# A minibinder for a Flavobacteriaceae monooxygenase

Our target was an antibiotic biosynthesis monooxygenase from Flavobacteriaceae, possibly a single domain of the full protein.

Here is its sequence: MIARIWHGKTRIEDYETYTEFIKKTAIPDYSKTTGFVKLSFLRNIKDNEAHFTIITYWKNVEVIKNFAGDDFEKAKYYPEDDDFLLEFEEKVEHFEVFA

And here is the starting design, a helical minibinder of 69 residues: QSFEEELAEARREYRRYAEENLSDEDLDKMINGTVEALMKAFGAGDEELWALWYAVWEGLTDVRAARLQ

This is the structural model for those sequences.
């Protein structure tokens, strides 16, 4: 099982709005991908910014390619992310879940 | 019982039910049905119903993750 970890941040005033956008968009997008297992949505406020972490779990790397394309380490973004995100993580980390 | 306690109970109850009673195939079917319920509650603006279905979905997906370890 593979964990894929994405990080993002917004202005504080976008904390709740971006949360609602993630809930609306990300859950159905992940859930329609064969081999998706589970996720956790994490958020906090730090240094006067809203921080978001999405941990997704997948059966293997091959199924991640169905979500993210052949260059699966590249972060996936929605058009609306341009309205919210203060930075764009280019690569996301992947970890083997060993326990 | 508080609403937060209801969410935690729903997660534990559905995790136990799925672990004890569902094949991998039936688990995936129930997860997909839960996603449909989540999207209906979201579209209706029913925040409490959404949170209950999200807790259920977490419980079911916890079992799917555990079976892959």
């Amino acid at each position: 099982m593979i964990a894929r970890i994405w990080h993002g941040k917004t202005r504080i005033e976008d904390y709740e709005t971006y949360t609602e956008f993630i809930k609306k968009t990300a859950i159905p997008d992940y859930s329609k991908t064969t081999g998706f297992v589970k996720l956790s949505f994490l958020r906090n406020i730090k240094d006067n910014e809203a921080h978001f972490t999405i941990i997704t779990y997948w059966k293997n790397v091959e199924v991640i390619k169905n979500f993210a394309g052949d260059d699966f380490e590249k972060a996936k973004y929605y058009p609306e992310d341009d309205d919210f995100l203060l930075e764009f993580e280019e690569k996301v980390e992947h970890f083997e879940v060993f326990a | 019982q508080s609403f937060e306690e209801e969410l935690a109970e729903a997660r534990r109850e559905y995790r136990r039910y799925a672990e004890e009673n569902l094949s991998d195939e039936d688990l995936d079917k129930m997860i997909n049905g839960t996603v449909e319920a989540l999207m209906k509650a979201f579209g209706a603006g029913d925040e409490e119903l959404w949170a209950l279905w999200y807790a259920v979905w977490e419980g079911l997906t916890d079992v799917r993750a555990a079976r892959l370890q």

On one side of the site, the target presented a helical stretch carrying K23, K24, I27, P28 and S31. Beside it lay the strand residues V37, K38, L39 and F41, and loops contributed M1, F36, K59, V97 and A99. The binder faced this surface with its second and third helices.

Keep in mind that the structures were computed and every outcome was predicted from a modelled interface, with nothing measured. Each variant was made from the best design so far and compared with it.

## Helix 3 and the target's strand edge

Let's begin with W57E. The binder's tryptophan lay against target F36 and L39. With glutamate there, the modelled interaction got much weaker, and the binder could no longer be placed reliably. Most likely, a short, charged side chain was a poor substitute for a ring covering hydrophobic surface.

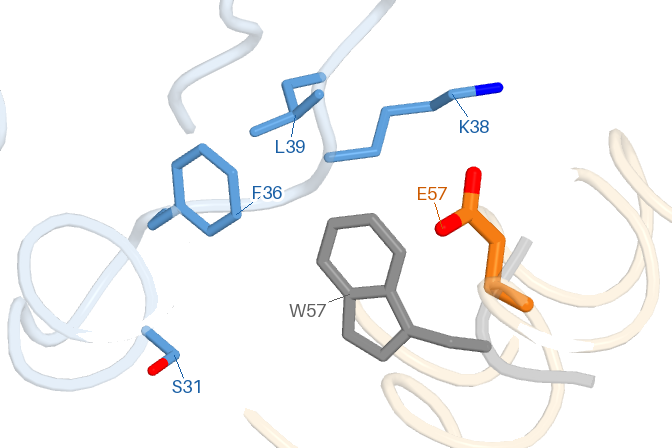
W57E, with the old side chain in gray, the new one in orange, and target S31, F36, K38 and L39 in blue. Each close-up shows one of several predicted models, with close polar atoms joined by dashes; a bond that most other predictions lack is treated as absent in the text.

Two turns along, R64G replaced an arginine that hydrogen-bonded to the backbone of target F36 and V37 and also leaned on V37. This variant ranked far lower, with no trustworthy bound arrangement. Glycine has no side chain to make those bonds, and it tends to destabilize helices, so either effect could have contributed.

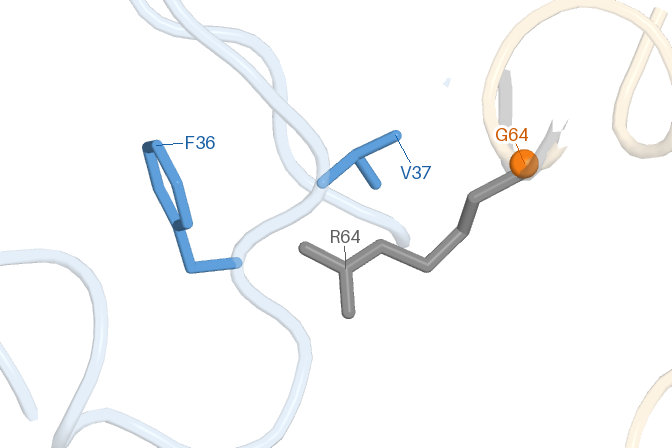
R64G beside target F36 and V37.

## Helix 2 opposite target P28 and S31

Over on the binder's second helix, V35W replaced a valine that rested on target S31. The replacement was predicted to be strongly deleterious, and no dependable complex emerged. Tryptophan was probably too large for the space between the helices.

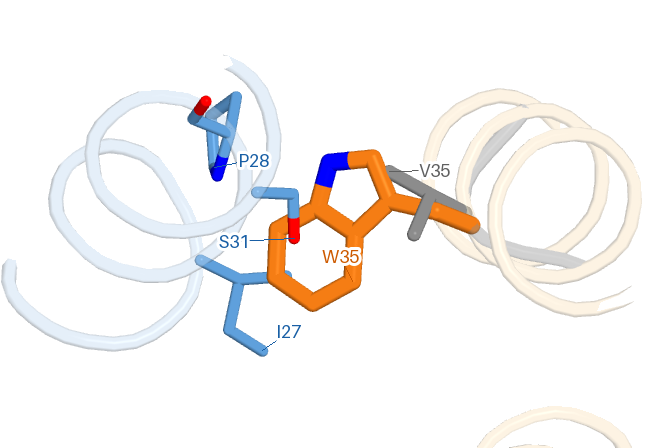
V35W laid onto the earlier design's pose, with target I27, P28 and S31.

In M39Y, the residue replaced was a methionine in contact with target P28. The variant came out behind in the prediction. Tyrosine only grazed the proline, suggesting that a rigid ring could not settle where the flexible chain had.

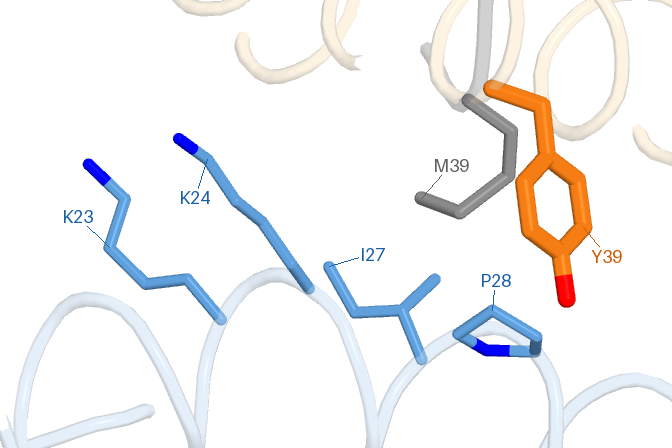
M39Y with target K23, K24, I27 and P28.

What about V35R, which exchanged the valine on target S31 for arginine? This was expected to reduce affinity sharply, and the binder's placement became uncertain. Arginine and tryptophan differ chemically but are both large, so crowding was a plausible common cause.

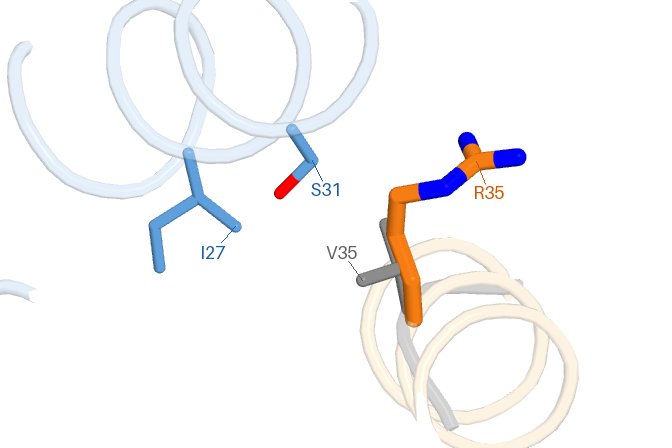
V35R superimposed on the earlier design's pose, near target I27 and S31.

V35T put threonine in place of that same valine against target S31. The prediction was essentially unchanged. Threonine, which has nearly the shape of valine, kept the contact and added a hydrogen bond to S31. Such a bond may only repay the cost of taking two hydroxyls away from water. The starting design remained the best so far.

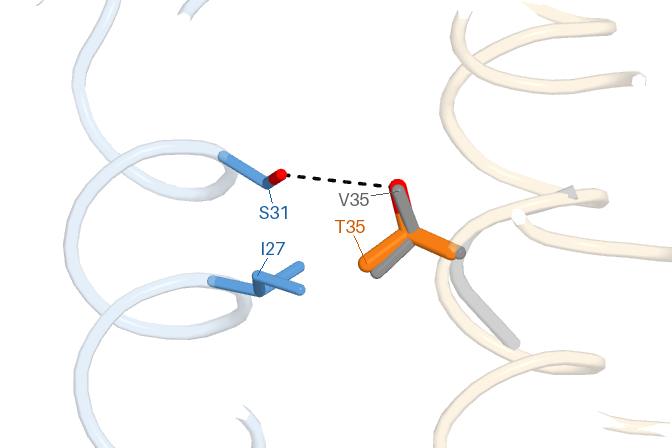
V35T next to target I27 and S31.

## Along the face of helix 3

Back on the third helix, Y54W replaced a tyrosine that sat against target I27 and F41. The modelled interaction got weaker. Yet tryptophan kept both partners and reached target L39 as well, so the contacts alone did not explain the loss.

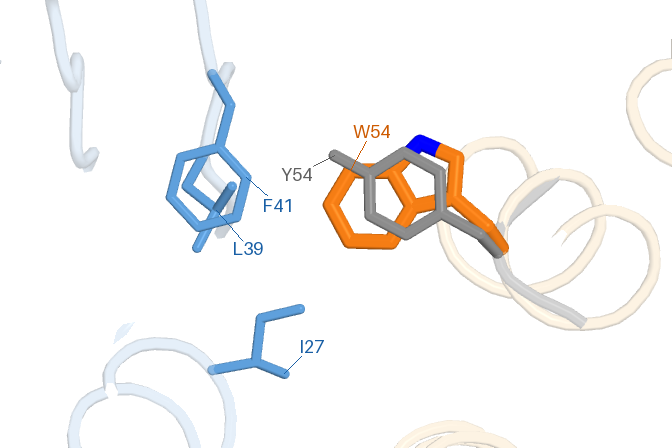
Y54W among target I27, L39 and F41.

Next came A65L, at an alanine touching target M1 and K38. It was predicted to be neutral and was not kept. Leucine added contacts with target V37 and Y57, and the binder's W57 picked up target I27. Meanwhile, like charges drew together: binder R11 near target K38, and binder E47 near target E20. The extra packing and the repulsion may have cancelled out.

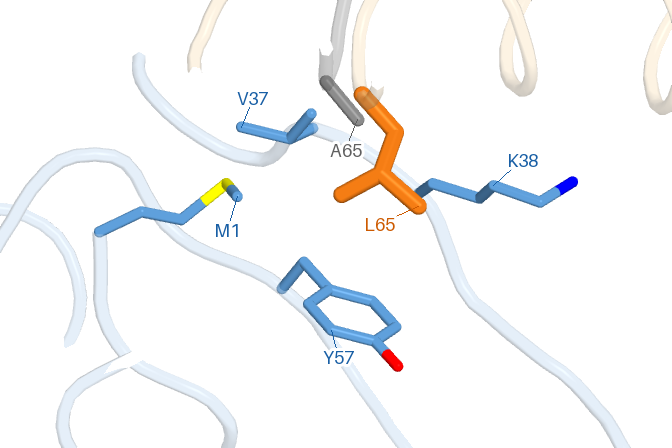
A65L with target M1, V37, K38 and Y57.

## Around the target's helix

F42D placed aspartate where a binder phenylalanine had lain against target K24. This variant came out ahead in the prediction and became the best design so far. Aspartate stayed in contact with K24 and formed a salt bridge to it. That lysine also gained a salt bridge from binder E47 and packing from binder W50, although E47 sat close to the negative target E20. The likely lesson was that an acidic partner suited this lysine better than a ring did. All later variants carried D42.

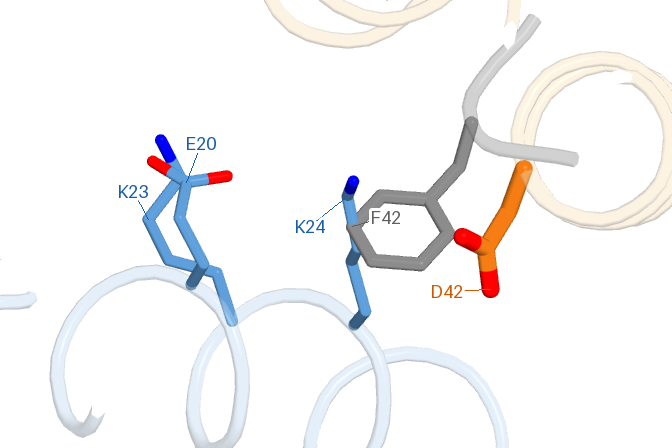
F42D facing target E20, K23 and K24.

E47W then replaced that binder glutamate, with its salt bridge to target K24 and its like-charged neighbour, target E20. It ranked lower. Tryptophan found no lasting contact with the target, so losing the salt bridge apparently cost more than any relief from repulsion was worth.

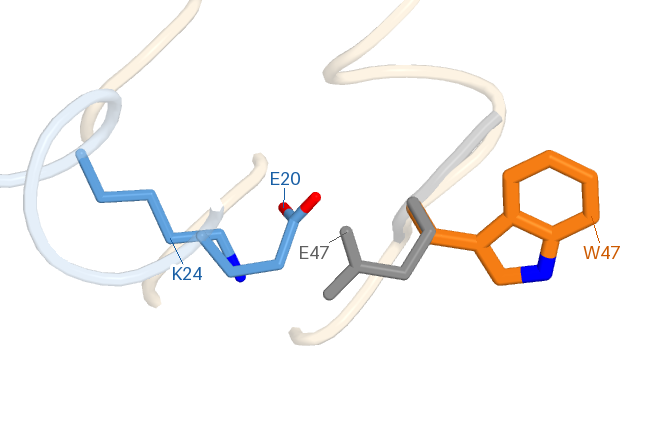
E47W near target E20 and K24.

With M39Q, glutamine took over from the methionine on target P28. No real change in affinity was expected, and methionine stayed. Glutamine held the proline contact, while binder V35 also reached P28. A flexible chain of similar length seemed to be enough, even with a polar tip.

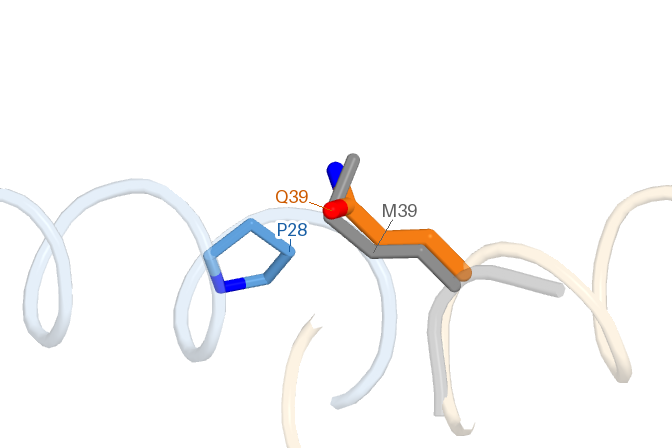
M39Q against target P28.

## The middle of the interface

Now consider T61I, at a binder threonine that rested against target K38. The variant fell far behind in the prediction. Isoleucine still touched K38, but look at what happened around it. Binder D62 lost its salt bridge to K38, binder Y54 left target F41, and binder V35 moved from target S31 to P28, while binder W57 gained a hydrogen bond to S31. The larger, nonpolar side chain may have shifted the whole binder on the site.

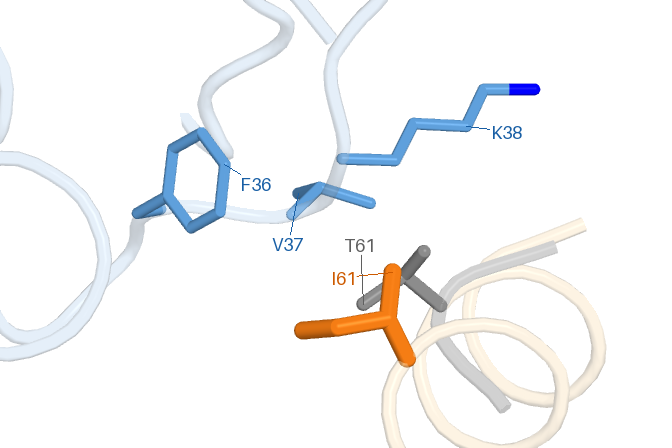
T61I alongside target F36, V37 and K38.

M39F offered target P28 a phenylalanine in place of the methionine that touched it. This was predicted to be deleterious. The ring made no stable contact with the target, which echoed the tyrosine result and suggested that aromatic shapes fitted this position poorly.

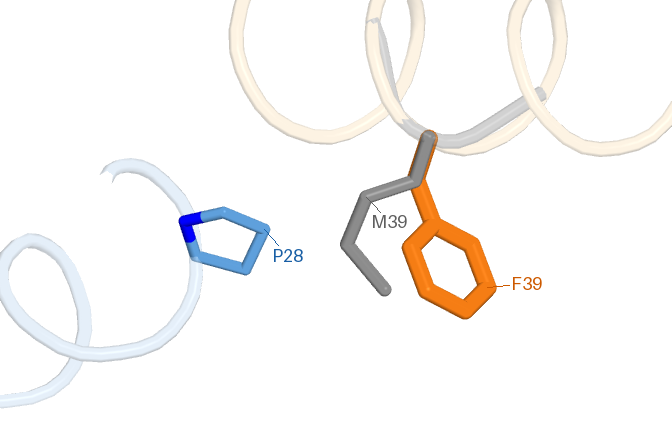
M39F and target P28.

In W57F, phenylalanine replaced the binder tryptophan, which by now contacted target I27, F36 and L39. The replacement was expected to enhance affinity, and it joined D42 in the best design so far. Phenylalanine kept I27 and L39 but gave up F36, and binder V35 gained target P28. Perhaps the smaller ring let the helices sit more comfortably while preserving the hydrophobic cover that glutamate could not provide.

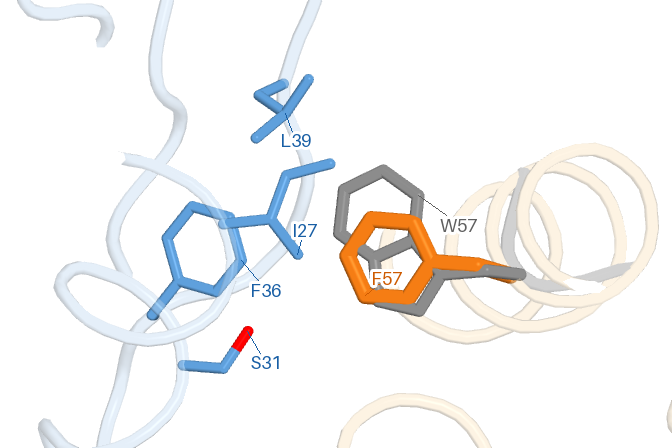
W57F surrounded by target I27, S31, F36 and L39.

## The rim of the interface

At the binder's C-terminus, Q69M replaced a glutamine that only brushed target M1, V97 and A99. The variant ranked about level and was not carried forward. Methionine made firmer contact with all three, but packing at a presumably mobile chain end may have been worth little.

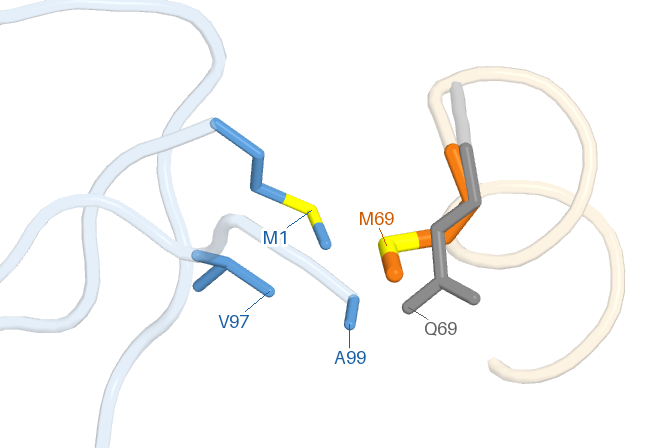
Q69M with target M1, V97 and A99.

M39Q also came up again, replacing the methionine on target P28 with binder F57 now in place. The modelled interaction stayed about as strong, so methionine was retained. Glutamine again lay against the proline, while binder L68 lost contact with target K59. The two flexible side chains appeared interchangeable in both settings.

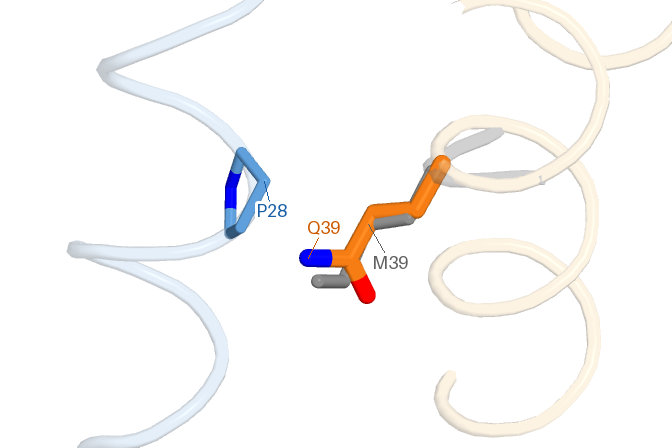
M39Q beside target P28.

## The interface as a whole

The best design overall carried F42D and W57F, and it ranked far higher than the starting design in the prediction.

Here is its sequence: QSFEEELAEARREYRRYAEENLSDEDLDKMINGTVEALMKADGAGDEELWALWYAVFEGLTDVRAARLQ

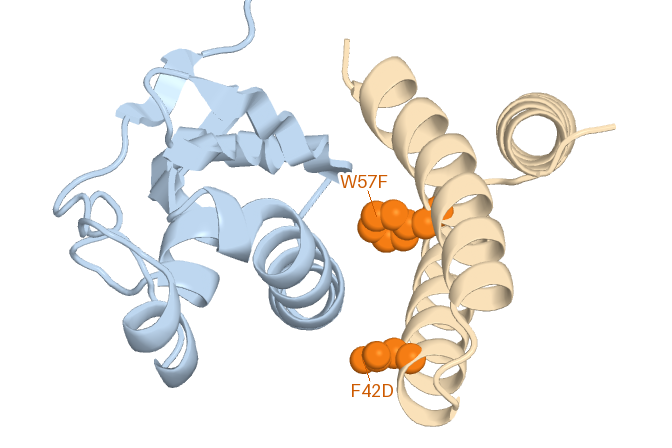
The final complex, with the target in pale blue, the binder in pale orange, and the side chains changed by F42D and W57F as orange spheres.

So what did this target want from a binder? At the centre, the predictions favored a row of aromatic residues on helix 3: W50 against target K23, K24 and I27, Y54 against target I27 and F41, and F57 against target I27 and L39. Fit seemed to matter more than size, since tyrosine ranked above tryptophan at binder position 54, and phenylalanine did so at 57.

Around that core, the predictions favored acidic partners for the target's lysines: binder D42 and E47 near K24, and binder D62 at K38. Only the D62 salt bridge persisted in the final model, where D42 simply lay against K24. They also favored keeping binder R64 bonded to the backbone of target F36 and V37, with threonine at binder position 61. On helix 2, position 35 did best with a compact valine or threonine, and position 39 with a flexible methionine or glutamine. Binder L68 covered target M1, V37 and K59, but like W50 and D62 it was never varied.

As for what to avoid in the binder, the largest predicted losses came from glutamate at 57, glycine at 64, bulky residues at 35 and isoleucine at 61. Rings at 39 and tryptophan at 47 or 54 also ranked lower, and extra packing at 65 or 69 brought no predicted gain.